# Designing a minibinder for a DUF192 domain

The site on this DUF192 domain-containing protein from Pseudomonadaceae poses a mixed chemical problem. Positively charged arginine and lysine side chains lie beside a tryptophan, aliphatic residues and exposed backbone groups. A binder has to cover the nonpolar surface while providing partners for the polar groups it takes out of water.

Target sequence: MRALLLISLLSCAGMALTEPRLLALSVGGHALHAEYVFTAEDRQRGLMGRTELAESAGMLFRFPQLKTQCLWMKNTPLPLSAAFLDEAGRIINLVDLHPHDLTVKCSSAPARYALEVNQGWFNQRGIVPGLPFAGLPAD

Starting minibinder, 67 residues: QGLKFEIDEKELNKLSEEDREKLLTYYKKAEESGDKKSEEEFLTAAAKIFDENGIPFELAYSIIILQ

Co-folded model of the target and the binder:
Amino acid sequence: MRALLLISLLSCAGMALTEPRLLALSVGGHALHAEYVFTAEDRQRGLMGRTELAESAGMLFRFPQLKTQCLWMKNTPLPLSAAFLDEAGRIINLVDLHPHDLTVKCSSAPARYALEVNQGWFNQRGIVPGLPFAGLPAD
Amino acid sequence: QGLKFEIDEKELNKLSEEDREKLLTYYKKAEESGDKKSEEEFLTAAAKIFDENGIPFELAYSIIILQ
């Protein structure tokens, strides 16, 4: 009983101190840093409620199943663009995501990841479908 | 070109009959038209309905193969 309580308290404290994992990514010769989200809860929350995102910052979503993936902008005030990535980390398609728009935008083929960035980030840098990301997490 | 969607039947069964009928209506429209706009409308309707019922949308759908 006492050892279990100590383990539970340590576990709660550890979970309460969990910080987002930042990844250094690059594509088409351009670097960014992305928050890495890989649980169902963190993916559903995404960038909801965020009012600022640094120019070369983003959020990388990892999906547990390789299938068509969809994003929406529920409670998301930032204008975003997203890249859907295949299992090899190549861009499948790019979408623009408008603030608070509940219309889903989906990958055009099965996706392992999605990367959300400030709207225009890809276009301004000439980043197009087919380009590979570097720095994606190892499985 | 055909559209293929898969909704997890377990999650679908958590919806009211009214909500299932709404989804079916959007699905039939997407199937009949076969275009990306109707597919997007179906997926958008599905996302909203599952969200309103507290069901995580990413668990409720996949590519559907229907007869």

All structures here are computed, and every statement about binding comes from a prediction of the interface rather than a measurement.

At the start, binder helix 3 lies against target Trp72, Lys74 and the loop from Leu102 to Lys105. The binder loop that follows reaches target Arg43, Gln44, Lys67, Thr68 and Cys70. Each mutant is made from the current lead and compared with it, and its mutations carry forward only if it ranks higher.

## Helix 3 and the following loop

T44Y replaces a helix 3 threonine that hydrogen bonds to the backbone of target Val104. The mutant ranks lower than the starting design. It has no reliable placement on the target, so its contacts are unknown. Plausibly, the long phenol cannot put its hydroxyl where threonine does.

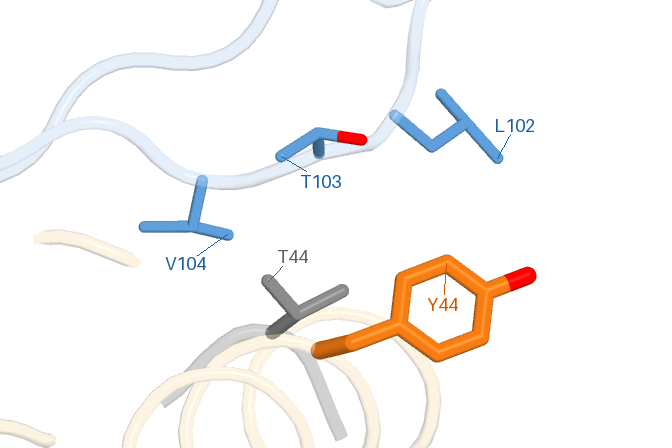
T44Y near target Leu102, Thr103 and Val104, with the old side chain gray, the new one orange and target residues blue. Only one of the repeated predictions is pictured each time, with dashes for its possible hydrogen bonds; the text follows the consensus of the predictions, so the two can differ.

E58D shortens a binder loop glutamate that rests against target Arg43, forms a salt bridge with it, and bonds through its backbone to target Lys67. The change is predicted to be neutral. Asp58 keeps the salt bridge, which may be enough here. Binder Phe57 gains contact with target Val104, while binder Pro56 and Tyr61 let go of target Gln44 and Lys67, respectively.

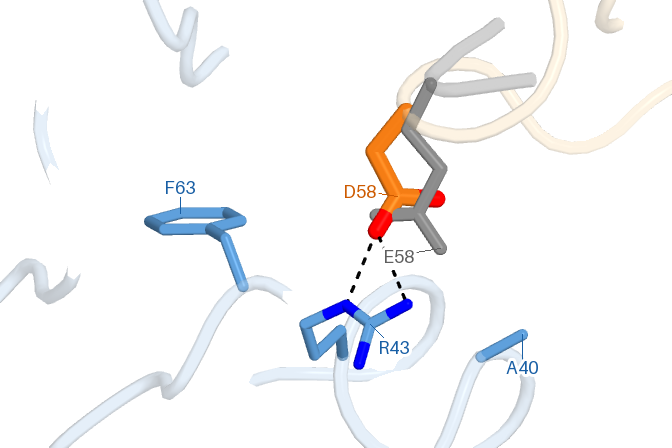
E58D beside target Ala40, Arg43 and Phe63.

T44W puts an indole in place of the binder threonine bonded to target Val104. Predicted binding is weaker, and the complex is too uncertain to interpret. As with tyrosine, a lost hydrogen bond and added bulk are both possible causes.

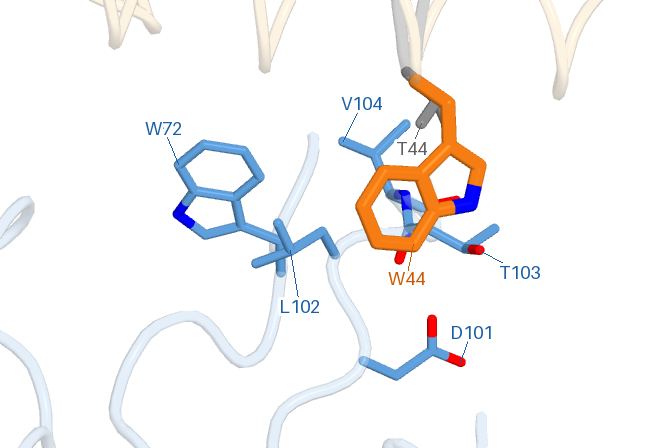
T44W laid onto the earlier design's pose, near target Trp72, Leu102, Thr103 and Val104.

I7L/K10E/E58D/I65Q combines the shorter partner for target Arg43 with mutations at binder Ile7, Lys10 and Ile65, none of which steadily contacts the target. The mutant ranks about level with the current lead and is set aside. Asp58 again keeps the salt bridge, binder Pro56 leaves target Gln44, and binder Gln65 only grazes target Lys67.

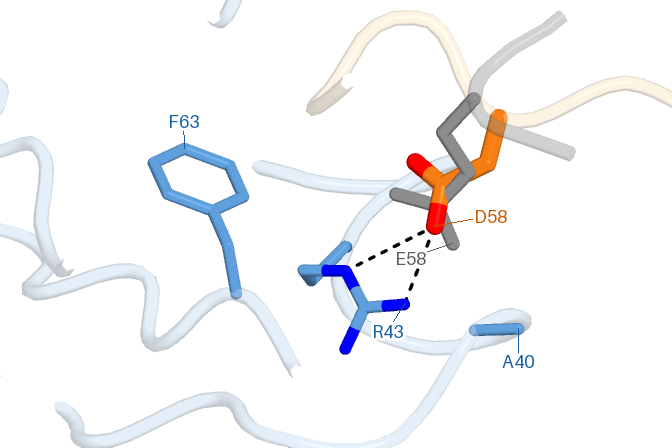
E58D in the combined mutant, with target Ala40, Arg43 and Phe63.

L43M/T44F/E58V changes binder Leu43, which brushes target Cys70, Val104 and Cys106, along with the hydrogen-bonding Thr44 and salt-bridging Glu58. The combination is predicted to be deleterious, and no dependable pose emerges. Another aromatic residue at position 44 could account for this, but the three effects cannot be separated.

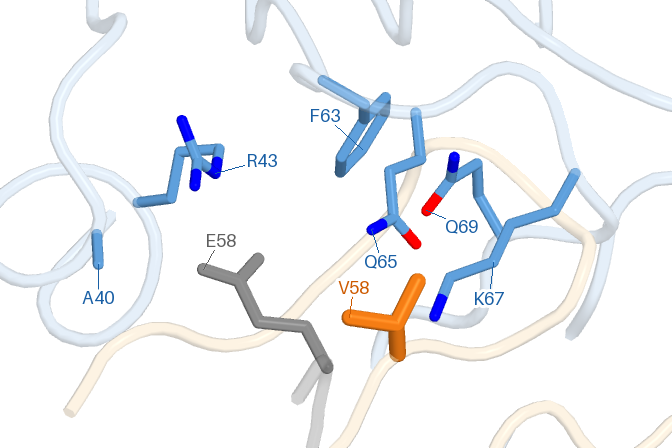
E58V laid onto the earlier design's pose, near target Arg43, Phe63 and Lys67.

## The start of helix 3 and the C-terminal segment

K36L/E40Q/I63G/I65S alters binder Glu40, which lies against target Thr103 and pairs with target Lys105, and binder Ile63, which rests on target Thr68. Binder Lys36 and Ile65 have no steady contacts. The mutant ranks higher and becomes the current lead.

Gln40 stays against Thr103 and trades the salt bridge for a hydrogen bond to the target Val104 backbone. Gly63 makes only light contact, while binder Tyr61 settles against target Lys67 and Thr68. A neutral amide may suit this stretch of backbone better than a carboxylate, though no single mutation can take the credit.

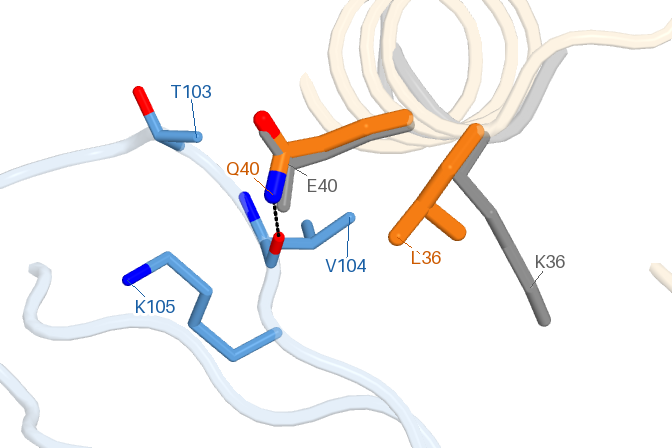
E40Q and K36L with target Thr103, Val104 and Lys105.

S38T/I64A/Q67Y changes binder Ser38 in helix 3 and Gln67 in the terminal strand, both without steady contacts, plus Ile64, which skims target Thr68. Predicted binding is much stronger, and all three mutations carry forward.

The pose shifts. Binder Tyr67 lies against target Arg43, Gln44 and Phe63, and its backbone pairs with those of target Cys70 and Trp72, as in a β-sheet. Binder Ala64 meets target Thr68, and binder Leu36 reaches target Ser108. Binder Gln40 moves its packing and hydrogen bond to target Cys106, while binder Glu58 loses its salt bridge. Strand pairing and aromatic packing probably outweigh that loss, but the gain belongs to the set.

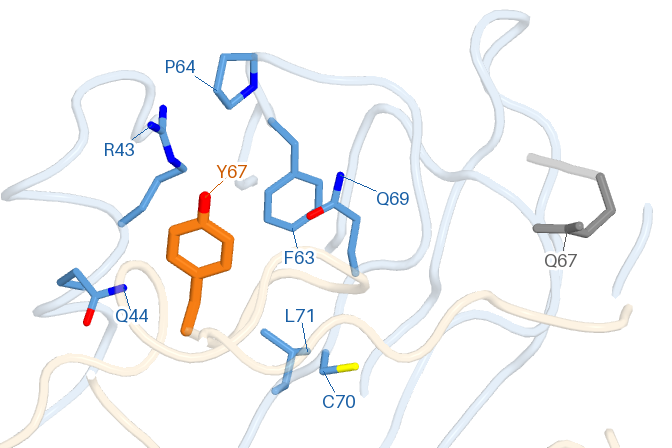
Q67Y among target Arg43, Gln44, Phe63 and Cys70, with the old binder laid onto the new pose.

## The terminal strand and its helical neighbors

T44D/D51L/L66A replaces three binder contact residues. Thr44 touches target Thr103 and bonds to Val104, while Asp51 lies on target Trp72 and pairs with Lys74. Leu66 nestles among target Cys70, Leu71, Trp72 and Val104, its backbone bonded to target Gln44. The mutant ranks far lower and cannot be placed with confidence. Losing a hydroxyl, a salt bridge and nonpolar bulk together is the likely cause.

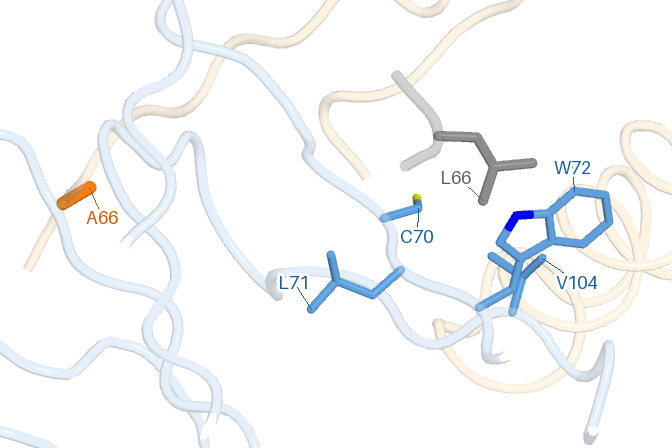
L66A laid onto the earlier design's pose, with target Cys70, Leu71, Trp72 and Val104.

L43F/S65V/Y67R changes binder Leu43, now resting on target Val104, and binder Ser65, whose backbone pairs with target Thr68 and Cys70. It also removes the tyrosine ring beside target Arg43 and Phe63. The set is predicted to be strongly deleterious. Phe43 reaches target Cys70, Val104 and Cys106, but Val65 and Arg67 hold no steady contacts. Repulsion between the new arginine and target Arg43 may help release the strand.

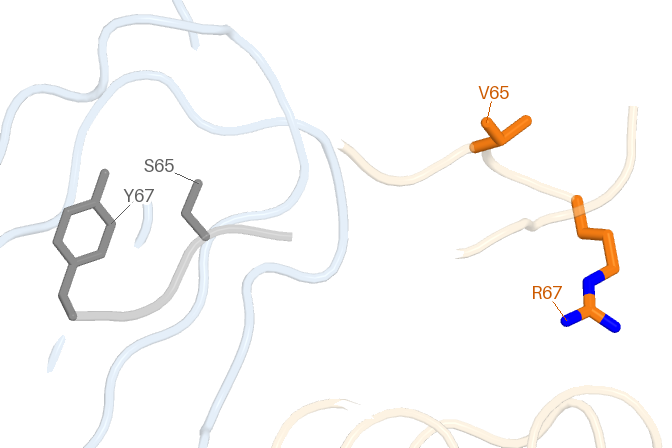
Y67R and S65V, with the old binder laid onto the new pose and no target residue near enough to draw.

L66Y alters only the binder leucine seated among target Cys70, Leu71, Trp72 and Val104. Predicted binding is much weaker. Tyr66 has no lasting contact, and binder Leu36 and Gln40 lose contacts with the target loop from Lys105 to Ser108. The larger, more polar ring probably cannot fit the leucine's niche, and the disturbance appears to spread to the helix.

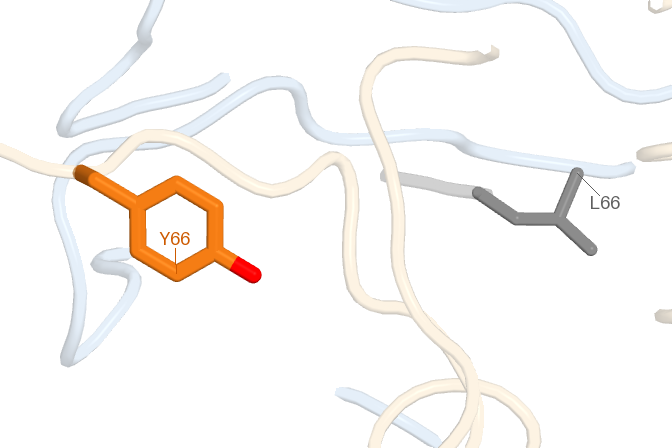
L66Y, with the old binder laid onto the new pose and no target residue within drawing range.

E39D/Q40V/S65M/Y67N changes binder Glu39, which grazes target Thr68, and binder Gln40, which lies on target Lys105 and Cys106 and bonds to the latter's backbone. It also replaces the strand-pairing Ser65 and Tyr67. The mutant ranks far lower. In a shifted pose, Asp39, Met65 and Asn67 have no steady contacts, and Val40 only brushes target Thr103 and Val104. Binder Glu58 regains its salt bridge, apparently too little to offset the losses in both helix and strand.

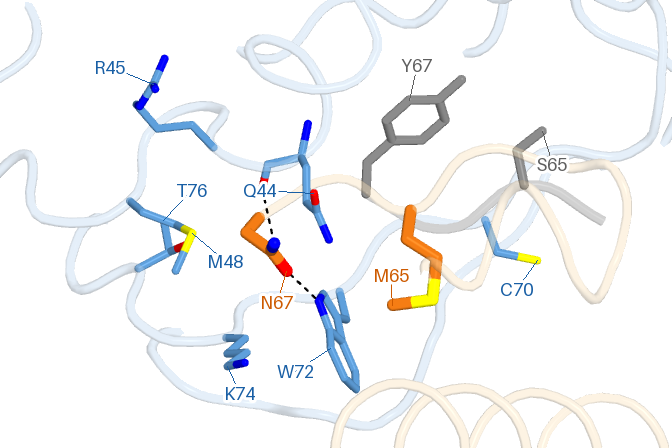
Y67N and S65M near target Gln44, Cys70 and Trp72, with the old binder laid onto the new pose.

E39L makes a nonpolar residue of the helix 3 glutamate that lightly touches target Thr68. It is predicted to be beneficial and joins the current lead. Leu39 touches Thr68 just as lightly, so the contacts do not explain the gain.

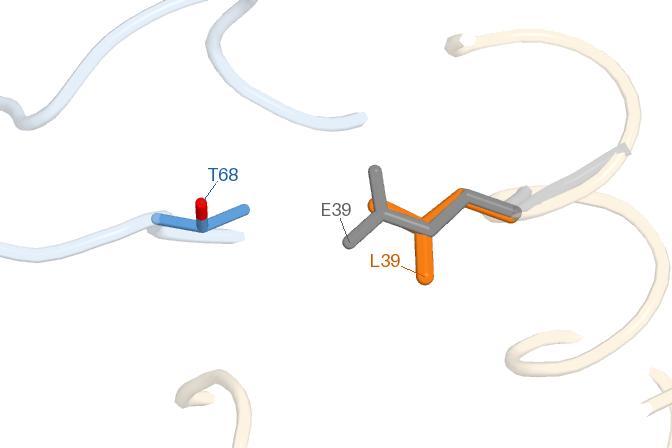
E39L beside target Thr68.

Y67Q restores the binder's original terminal residue, removing a tyrosine that lies against target Arg43, Gln44 and Phe63 and, in this lead, hydrogen bonds to Arg43. The mutant ranks lower. Gln67 still touches Arg43 and Phe63, bonds to the Gln44 backbone, and keeps the pairing with target Cys70 and Trp72. Pairing therefore does not require tyrosine here, and the ring's broader surface likely adds something of its own.

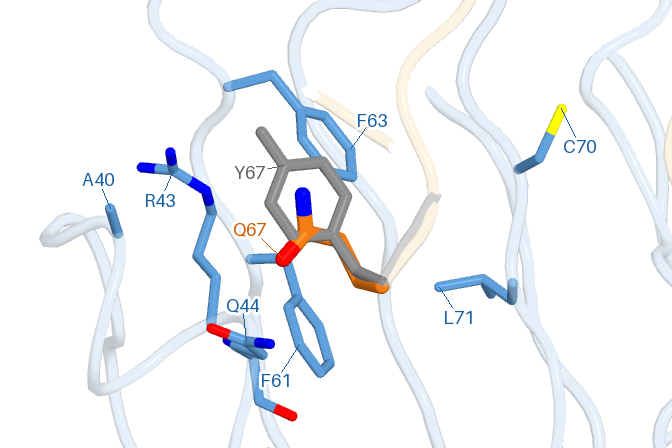
Y67Q with target Arg43, Gln44, Phe63 and Cys70.

## The helix face along the target loop

Q40R replaces the binder amide that lies on target Lys105 and bonds to the Cys106 backbone. Predicted binding is much weaker. Arg40 merely skims target Val104. Binder Leu36 and Leu43 lose their packing, although binder Asp51 gains some against target Lys74. A long cation probably cannot reproduce the amide's hydrogen bond and may be repelled by Lys105.

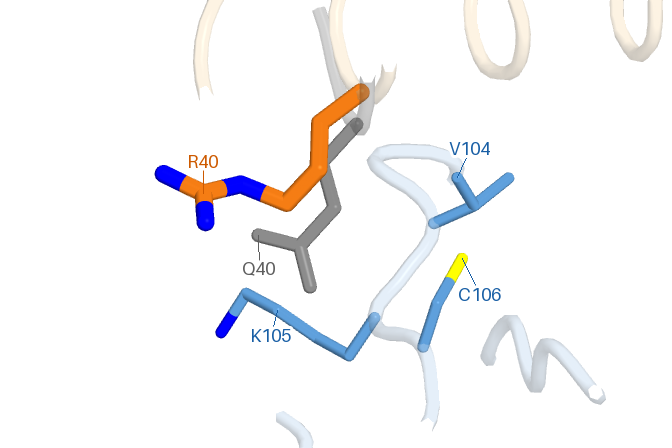
Q40R beside target Val104, Lys105 and Cys106.

Q40L/T44I/A47W removes the helix 3 side chains bonded to the backbone of target Cys106 and Val104, and enlarges the binder alanine lying on target Trp72. The set is predicted to be strongly deleterious, with no trustworthy pose. Leucine and isoleucine side chains cannot hydrogen bond, and tryptophan may crowd Trp72, but their shares in the loss are unknown.

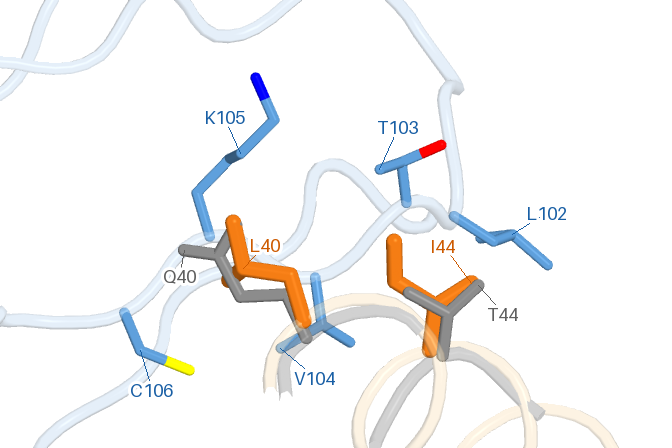
Q40L and T44I laid onto the earlier design's pose, along target Leu102 to Cys106.

Q40I swaps the binder glutamine at target Lys105 and Cys106 for a branched hydrocarbon. The mutant ranks far lower. Ile40 still touches Cys106 but makes no hydrogen bond, and binder Leu36 and Leu43 again lose their packing. Taken with the arginine result, this suggests that glutamine's reach and polar tip help seat the helix.

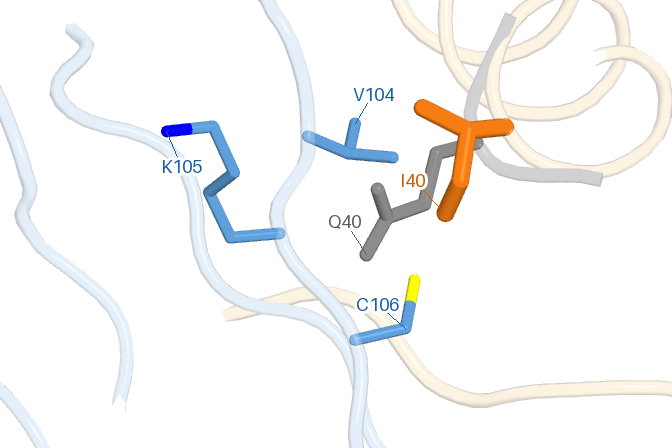
Q40I beside target Val104, Lys105 and Cys106.

## Around the target's strand edge

S65A removes the hydroxyl from a binder residue whose backbone pairs with target Thr68 and Cys70. The mutation is predicted to be neutral, and the current lead keeps serine. Ala65 preserves the pairing, although binder Tyr67 loses its packing against target Gln44. This position seems to contribute mainly through its backbone.

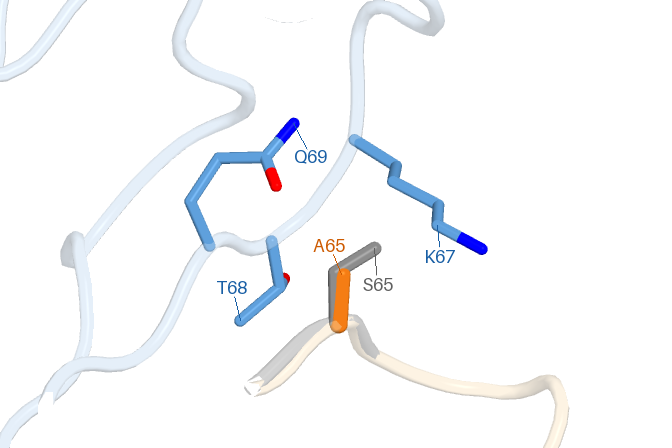
S65A with target Lys67, Thr68 and Gln69.

Q40W/L43F/L66F puts aromatic rings in place of binder Gln40, bonded to target Cys106, and binder Leu43 and Leu66, which both touch target Val104. Predicted binding is much weaker. Trp40 lies on target Lys105 and Cys106 without the hydrogen bond, and Phe43 moves to target Cys70 and Cys106. Phe66 keeps its backbone bond and its contact with Cys70, but loses target Leu71, Trp72 and Val104. The extra bulk seems to come at the expense of fit.

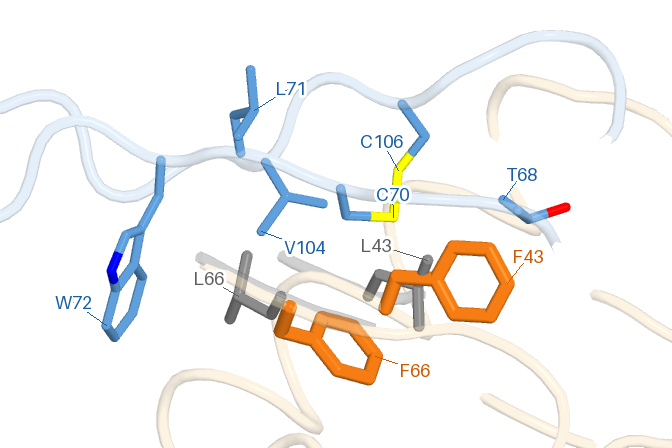
L66F and L43F among target Cys70, Leu71, Trp72, Val104 and Cys106.

T44K/A64F/L66F changes the binder threonine bonded to target Val104, the alanine on target Thr68 and the leucine beside target Trp72. The mutant ranks far lower, and its position on the target is unresolved. Crowding and the missing threonine hydroxyl are plausible causes, though neither is isolated here.

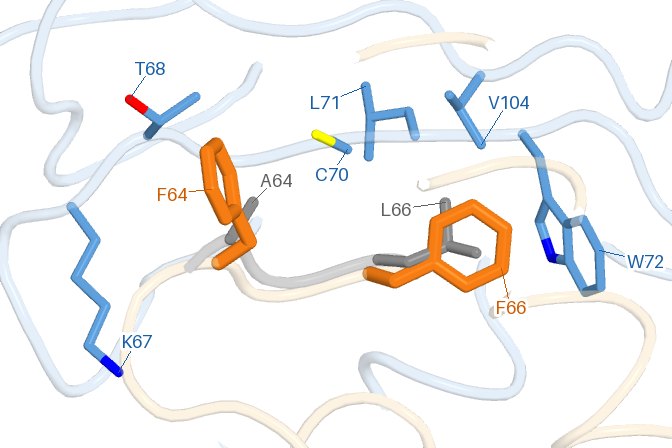
L66F and A64F laid onto the earlier design's pose, near target Thr68, Cys70, Trp72 and Val104.

## The whole interface

The best design is the lead established by E39L. It carries K36L/S38T/E39L/E40Q/I63G/I64A/I65S/Q67Y, ranks far higher than the start, and has a confidently predicted interface.

Final sequence: QGLKFEIDEKELNKLSEEDREKLLTYYKKAEESGDLKTLQEFLTAAAKIFDENGIPFELAYSGASLY

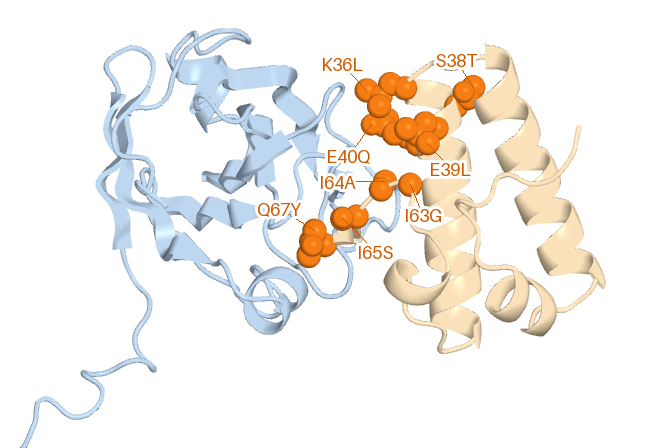
The whole final complex, with the target pale blue, the binder pale orange and side chains that differ from the start as orange spheres.

The predictions favor a binder that engages the target's backbone in two places. One is a short strand, binder residues 65 to 67, paired with target Thr68, Cys70 and Trp72. Serine or alanine serves at position 65. Position 66 favors leucine, fitted among target Cys70, Leu71, Trp72 and Val104, and position 67 favors tyrosine against target Arg43, Gln44 and Phe63.

The other is helix 3, where binder Gln40 and Thr44 offer polar side chains to the backbone of target Cys106 and Val104. Around them, the best design keeps Leu43 on target Val104, a small Ala47 on target Trp72 and an acidic Asp51 by target Lys74, although none of these three is tested alone. Leucine is favored over glutamate at binder position 39 for reasons that remain unclear, and the Glu58 salt bridge appears dispensable once the strand pairs.

The predictions argue against aromatic residues at binder positions 44 and 66, arginine or a hydrocarbon side chain at 40, and giving up the tyrosine at 67. They favor keeping the hydrogen bonds to the target's backbone and sizing each nonpolar side chain to the space available.